The starting design was a nanobody of 123 residues, modelled against a putative pyridoxamine 5'-phosphate oxidase domain protein from Desulfomicrobiaceae. All structures and outcomes here were computed, so they are predictions of binding and not measurements.

Target: MSDFVDTDVRTRALALMGAERSAVLALCHEGRPRCFQMAVALEAEGRRVYLATSQDSSKYSMLLACPWVCLFFSTARNRDSDPQHAATLEVQGVIEPVAGAHKLQARQLLVARHGALEQFLCNPGTRILAVRMTRLVLTERFQQVAVLDVDS

Starting nanobody: QVQLVESGGGLVQAGGSLRLSCAASESISSFFSMGWFRQAPGPEREFVATIEIESGGTYYRNSVKGRFTISRDNAKNTVYLQMNNMKPEDTAVYYCAAMGFEGYSSGKGPYYWGQGTQVTVSS

Predicted structure:
């Protein structure tokens, strides 16, 4: 039962990340929280979420200073029914710079989800980063919470 | 196993300068970035400076910007932190840190760490 539930939870979490084109990136800067909305793309194997930012952005320098982050996904659309039907997913993870074949894959995934980003992703100052997932916290239907630790 | 060895720590008077070095056991071009963190009495290491190895781009904590300079020497597999106009609040153990690229086997944490070197700024 618990193994079946865990597989089901992972499947629903991955589906949510595949359907939601953006997430809120939460990070810590000098002991204080900061949040940014980010265009994201789920890795094909479901272990990482890719994002991109300019090397000149304040968020990039903050991520280099503290690479432990959270990505927050929500199906809520500011509707009265959202408390009963919307889901949220907290993805706890660690920033990893992307290079080589993984960089090409990440760029292709980001462009496929976000065609308007193609030129930005080609700029020499743009950094593509992965969030390697370490824990998933899925909340559904009136605080029904499931937690999955992600084995590496 | 990546090994990072810091040197150059010690005692300096306020307003003085020190230069820290961090030598890596392998080519630093294999890392995305190298940099420095510091830990004063208390639980947390705070970011000081980092340099992207390929691009040479540098990033600093605001409180050290303009006073500290990070640089690299790829031939010596070494990163340096030049610390000028030092202040008592700069007193800490300084740790060299290296960040690798996306990788599964190295996933214990985002950084490889040195052993640390003590820097003390007397007023």
């Amino acid at each position: 039962m618990s193994d079946f539930v865990d597989t089901d939870v992972r499947t629903r979490a991955l589906a949510l990340m595949g359907a939601e084109r953006s997430a809120v990136l939460a990070l810590c800067h000098e002991g204080r929280p900061r949040c940014f909305q980010m265009a994201v793309a789920l890795e094909a194997e479901g272990r990482r979420v890719y994002l991109a930012t300019s090397q000149d952005s304040s968020k990039y320098s903050m991520l280099l200073a503290c690479p432990w982050v959270c990505l927050f996904f929500s199906t809520a659309r500011n509707r009265d029914s959202d408390p009963q039907h919307a889901a949220t997913l907290e993805v706890q993870g660690v920033i990893e710079p992307v290079a080589g074949a993984h960089k090409l894959q990440a760029r292709q995934l980001l462009v496929a989800r976000h065609g308007a980003l193609e030129q930005f992703l080609c700029n020499p100052g743009t950094r593509i980063l992965a969030v390697r997932m370490t824990r998933l916290v899925l909340t559904e239907r009136f605080q029904q919470v499931a937690v999955l630790d992600v084995d590496s | 196993q990546v090994q990072l060895v810091e040197s150059g720590g010690g005692l300096v008077q306020a307003g003085g300068s020190l230069r820290l070095s961090c030598a890596a056991s392998e080519s630093i071009s294999s890392f995305f970035s190298m940099g420095w963190f510091r830990q004063a009495p208390g639980p947390e290491r705070e970011f000081v400076a980092t340099i992207e190895i390929e691009s040479g781009g540098t990033y600093y904590r605001n409180s050290v910007k303009g006073r500290f300079t990070i640089s690299r020497d790829n031939a010596k597999n070494t990163v340096y932190l030049q610390m000028n106009n030092m202040k008592p609040e700069d007193t800490a153990v300084y740790y060299c840190a290296a960040m690798g690229f996306e990788g599964y086997s190295s996933g214990k944490g985002p950084y490889y760490w040195g052993q640390g070197t003590q820097v003390t700024v007397s007023s």

Numbering runs sequentially along each chain, not by an antibody scheme. In CDR3, E102 lay among the target's R48, Y50, E96, V98 and H102, with its backbone hydrogen-bonded to that of target P97. Binder M99, P110 and Y111 gathered around target P67, while F32 in CDR1 rested on P97. CDR2 faced the target helix carrying Y60 and L64, and its E52 formed a salt bridge with target R127. From the framework, F47 met target A65 and R61 paired with target E30.

Design 1 combined F32M and G103A, and predicted affinity fell sharply. Binder F32 had covered target P97, whereas G103 only grazed R48 and E96. The variant had no reliable pose, so the loss could not be traced to either substitution.

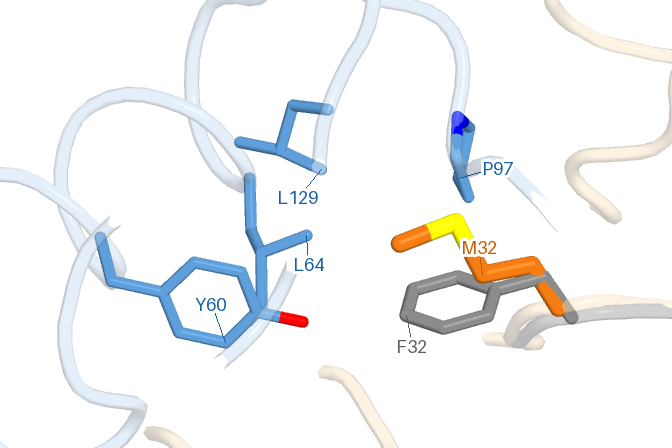
F32M overlaid on the baseline pose near target Y60, L64 and P97, with the old side chain gray, the new one orange and target residues blue. Each close-up shows one of several predicted models, with close polar atoms joined by dashes; the description keeps to bonds found in a majority of the models.

Design 2 paired F32Y with Y111M, for a large predicted loss. Binder Y111 had lain against target P67 and W68 and hydrogen-bonded to the L64 backbone. Removing its ring may have weakened that patch, but no dependable pose emerged and position 32 had changed too.

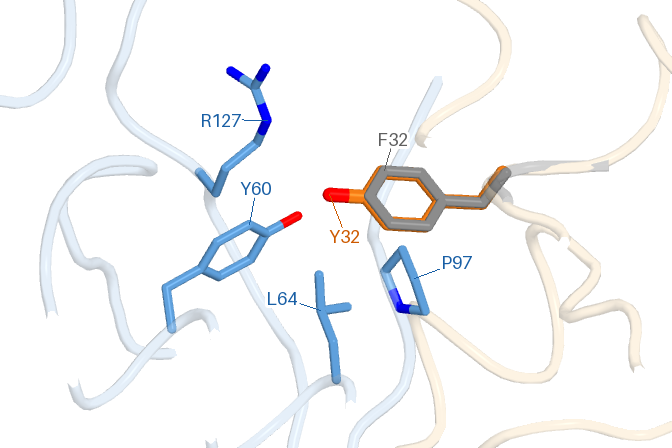
F32Y overlaid on the baseline pose, with target Y60, L64, P97 and R127.

With E102Y and G107S in design 3, the modelled interface improved. Binder E102 had formed a salt bridge with target R48 but also sat near the acidic E43 and E96. Tyrosine hydrogen-bonded to E43, packed against R48, Y50 and H102, and kept the backbone bond to P97. Position 107 stayed peripheral. Relief of charge repulsion was a plausible cause, though neither substitution was tested alone. Both entered the baseline.

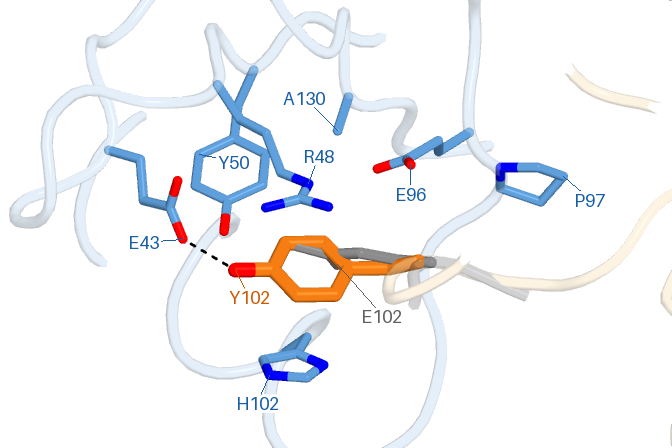
E102Y among target E43, R48, Y50, E96, P97 and H102.

S107E, in design 4, left predicted affinity about level. Serine had only brushed target S152, and glutamate merely skimmed S152 and R132, apparently too loosely for its charge to matter. The baseline kept serine.

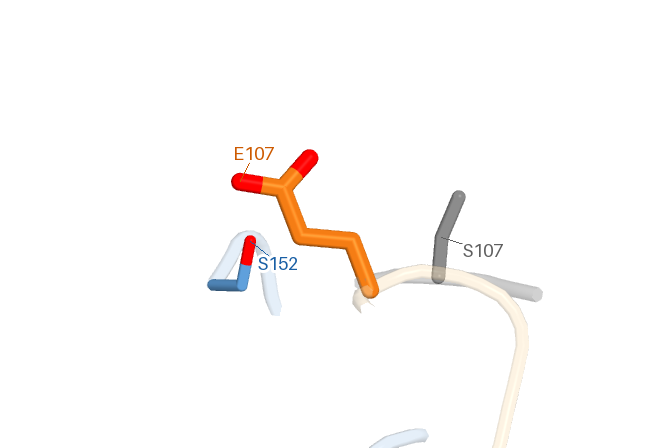
S107E beside target S152.

Design 5 introduced Y102M and gave a predicted gain. Methionine gave up the hydrogen bond to target E43 but added packing against E96 and V98, retaining R48, Y50, H102 and the P97 backbone bond. Elsewhere, binder N62 gained a backbone hydrogen bond with target E30. A flexible, nonpolar chain seemed to fit this recess better than a rigid ring, and M102 was carried forward.

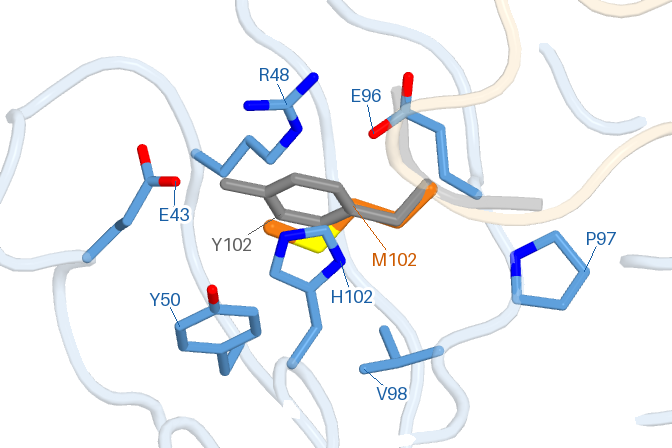
Y102M with target E43, R48, Y50, E96, V98 and H102.

Design 6 carried F32Y alone, and the predicted effect was negative. Phenylalanine had touched target L64 and P97. Tyrosine kept P97 and hydrogen-bonded to Y60 but left L64, while binder F101 lost its hold on P97. The new bond evidently did not offset the accompanying shifts.

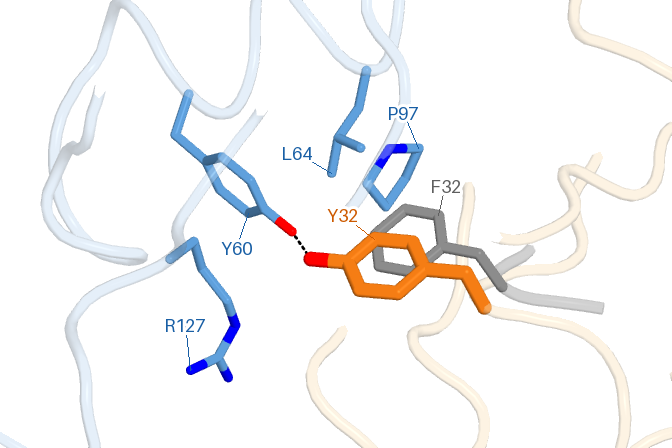
F32Y near target Y60, L64, P97 and R127.

M102F in design 7 made the modelled interface deteriorate badly. The ring met the same target side chains as methionine, but the backbone hydrogen bond to P97 disappeared. Accommodating it may have pulled CDR3 away from the target strand.

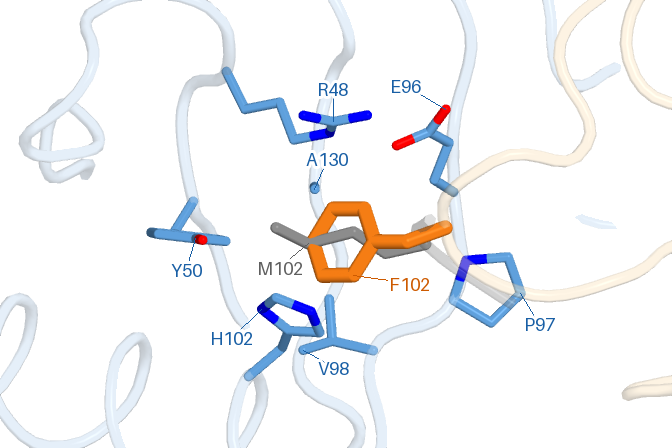
M102F surrounded by target R48, Y50, E96, P97, V98 and H102.

Predicted affinity fell with M102W in design 8. Tryptophan preserved the P97 backbone bond but exchanged target E96 and V98 for E43, much as tyrosine had been placed. Binder F32 also left target L64, and Y111 left W68, suggesting that the bulk unsettled the wider interface.

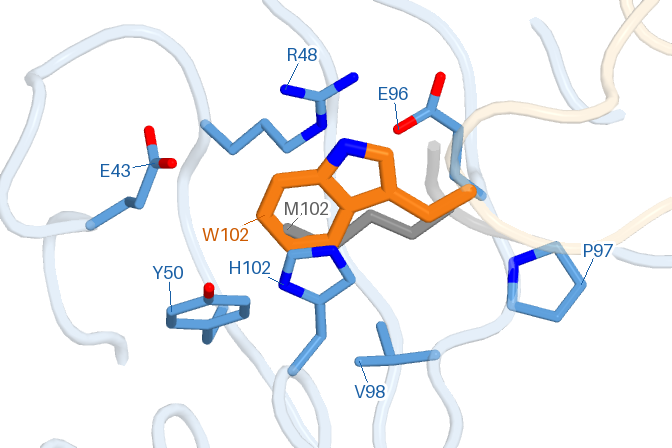
M102W with target E43, R48, Y50, E96, V98 and H102.

Design 9 brought T50L and Y59N into CDR2, with no appreciable predicted change. Leucine packed against target L64, which threonine had scarcely reached in the baseline. Asparagine traded tyrosine's packing on Y60, S61 and L64 for a hydrogen bond to the S61 backbone, and binder E52 lost its bond to target Y60. Gains and losses may have cancelled, and neither substitution was kept.

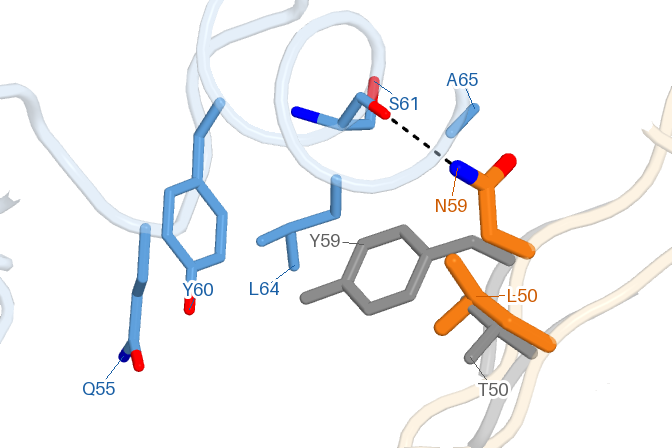
T50L and Y59N alongside target Y60, S61, L64 and A65.

P110R, in design 10, produced a large predicted loss. Proline in CDR3 had nestled against target P67 and W68, whereas arginine found no stable partner, and neighbouring binder Y111 lost W68 as well. A long, charged chain probably suited this nonpolar patch poorly, and the loop may also have missed proline's rigidity.

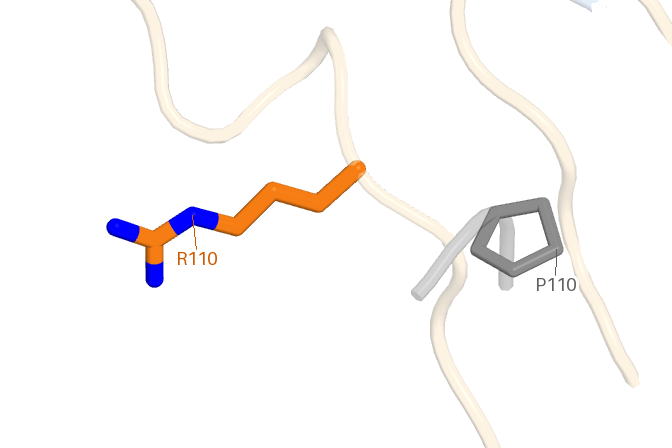
P110R with the baseline binder overlaid on the new pose and no target residue near enough to be drawn.

The modelled interface deteriorated with E52Y in design 11. Glutamate's salt bridge to target R127 and hydrogen bond to Y60 gave way to packing on L64, while binder Y59 shifted from Y60 and L64 toward A65. The ring appeared to be a poor substitute for a charge partner to R127.

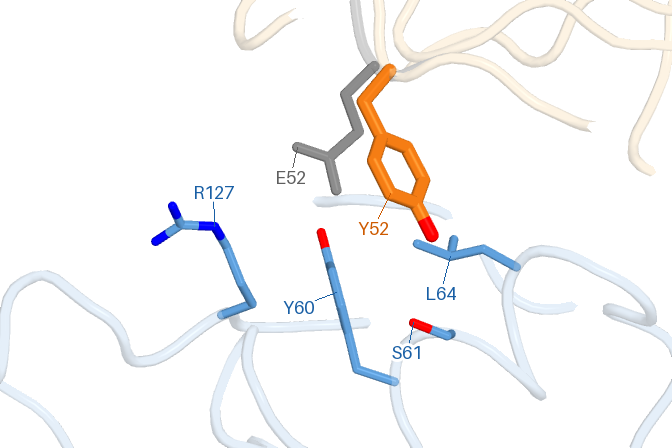
E52Y near target Y60, S61, L64 and R127.

Design 12 joined G100Y and M102I, and predicted affinity fell. Position 100 hardly reached target P97 with either residue. Isoleucine kept the P97 backbone bond but lost Y50 and V98, and binder M99 came off target P67. The shorter, branched chain may have filled the recess less well, although G100Y could also have reshaped the loop.

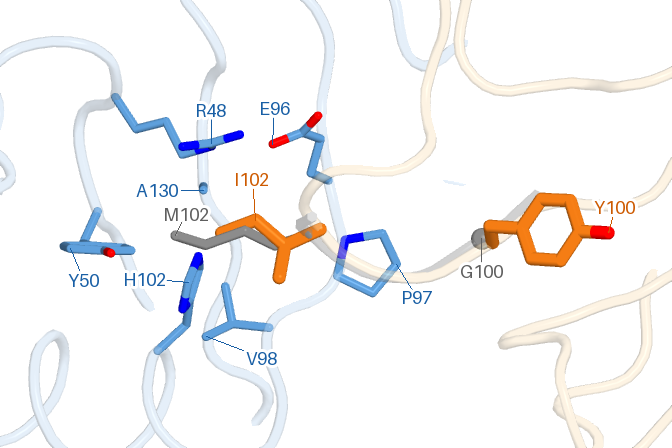
M102I and G100Y with target R48, Y50, E96, P97, V98 and H102.

For E52Q with P110L in design 13, the predicted effect was strongly negative. The pair removed both the charge facing target R127 and the proline against P67 and W68. No trustworthy pose was obtained, and their shares of the loss remained unknown.

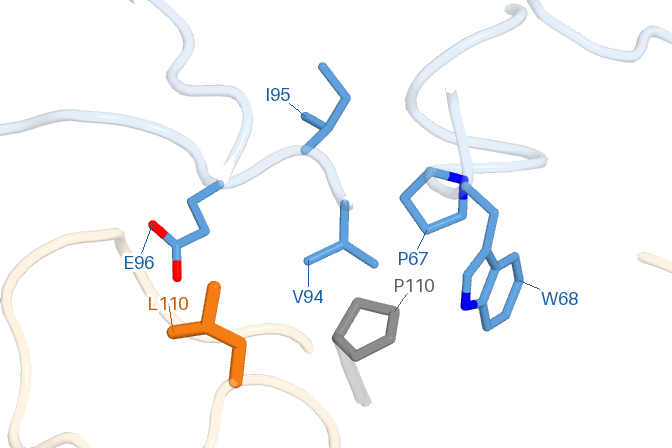
P110L overlaid on the baseline pose, with target P67, W68 and V94.

G103D in design 14 sent predicted affinity steeply down. Glycine had only grazed target R48. Aspartate hydrogen-bonded to and packed against target H102, but binder M102 lost target Y50. These contacts hardly explained so large a loss; the loop may have needed glycine's small size or backbone freedom.

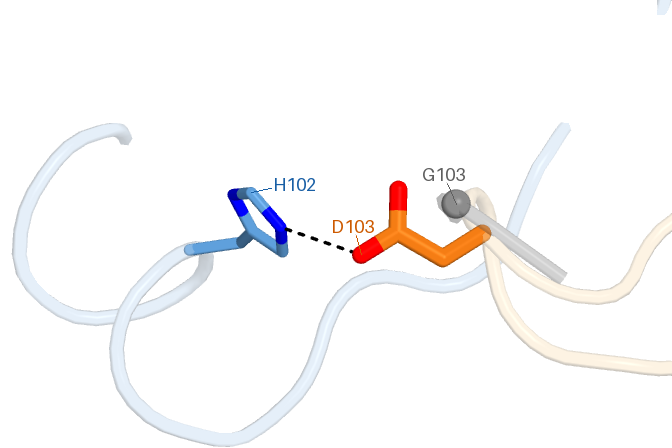
G103D beside target H102.

Design 15, with F32E and Y111T, gave a large predicted loss. Rings that had covered target L64, P97, P67 and W68 were replaced by smaller, polar groups. Lost nonpolar packing was a likely cause, but there was no credible pose to confirm it.

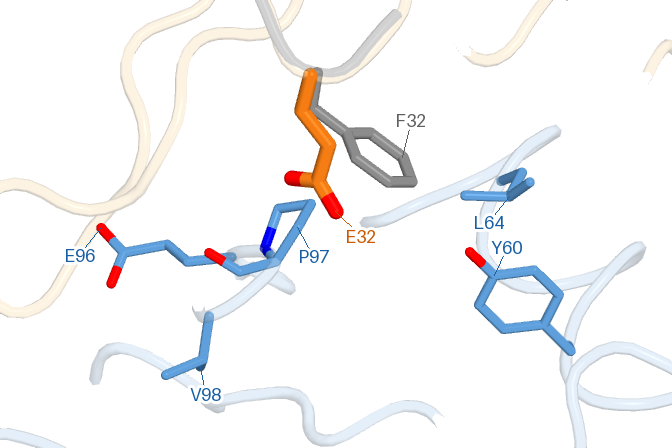
F32E overlaid on the baseline pose, with target Y60, L64, E96 and P97.

Under M102H, in design 16, the modelled interface deteriorated severely. The binder's new histidine hydrogen-bonded to target R48 and retained the P97 backbone bond, yet no longer packed against Y50, E96 or V98. The backbone bond alone thus seemed insufficient when a short, polar ring left the recess underfilled.

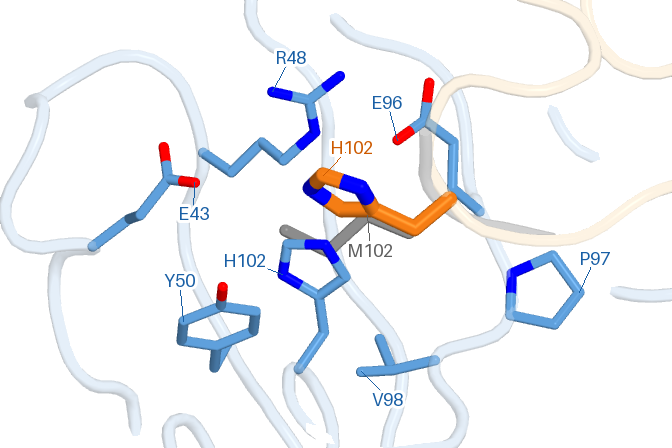
M102H among target R48, Y50, E96, P97, V98 and H102.

Design 17 combined F32W and Y111F, and predicted affinity rose. Tryptophan left target L64 but kept P97, hydrogen-bonded to Y60 and packed against R127. Phenylalanine held P67 and W68 without tyrosine's bond to the L64 backbone. Binder F37 and T50 gained packing on target A65 and L64, respectively, and Y59 bonded to the target's Q55 backbone. Since F32Y had also bonded to Y60, that bond alone was an unlikely explanation. The reach to R127 may have helped, but neither substitution was isolated. Both joined the baseline.

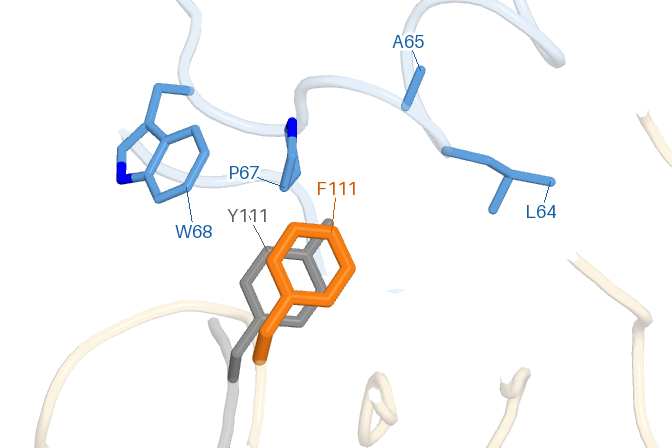
Y111F with target L64, A65, P67 and W68.

M102L and P110G in design 18 had a strongly negative predicted effect. Methionine had filled the recess by target R48, Y50, V98 and H102, and proline had covered P67, W68 and V94. Branching at one site or added flexibility at the other could have been responsible, but the pose was too uncertain to tell.

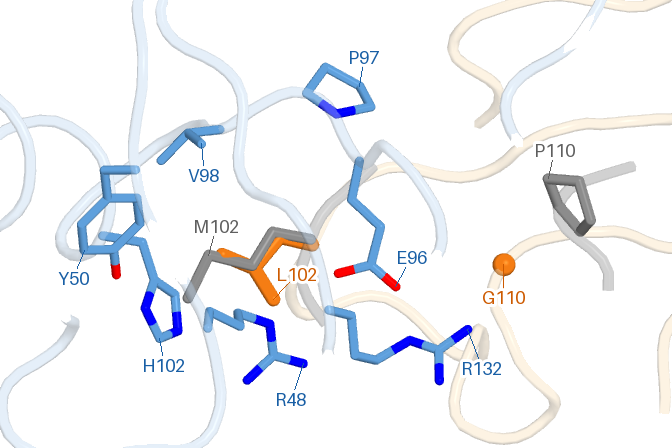
M102L and P110G with target R48, Y50, P97, V98, H102 and R132.

The best design overall was design 17, carrying F32W, E102M, G107S and Y111F relative to the start. It had a confidently modelled interface and a large predicted gain over the starting nanobody.

Final nanobody: QVQLVESGGGLVQAGGSLRLSCAASESISSFWSMGWFRQAPGPEREFVATIEIESGGTYYRNSVKGRFTISRDNAKNTVYLQMNNMKPEDTAVYYCAAMGFMGYSSSKGPFYWGQGTQVTVSS

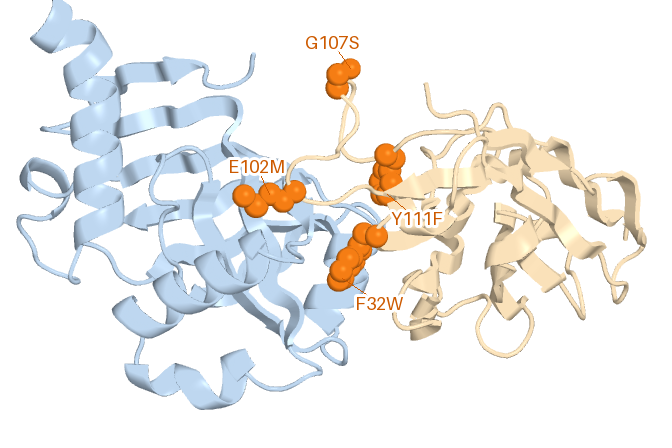
The whole final complex, with the target pale blue, the binder pale orange and side chains that differ from the start as orange spheres.

For this target, the predictions favored a flexible, unbranched, nonpolar side chain at binder position 102, filling the recess formed by target R48, Y50, V98 and H102 while the backbone bonded to P97. Methionine outperformed every ring tried there. The target's P67 and W68 patch was best served by proline at binder 110 and an aromatic ring at 111, whose hydroxyl appeared dispensable. Tryptophan at binder 32, tested only together with F111, spanned target Y60, P97 and R127, and glutamate at 52 supplied the favored charge partner for R127. Binder 107 tolerated a change, as did 50 and 59 when altered together.

The predictions argued against arginine at 110, aspartate in place of G103, tyrosine at 32 or 52, and removing the rings at 32 and 111 together. They also gave little reason to pursue a new hydrogen bond at the cost of existing packing.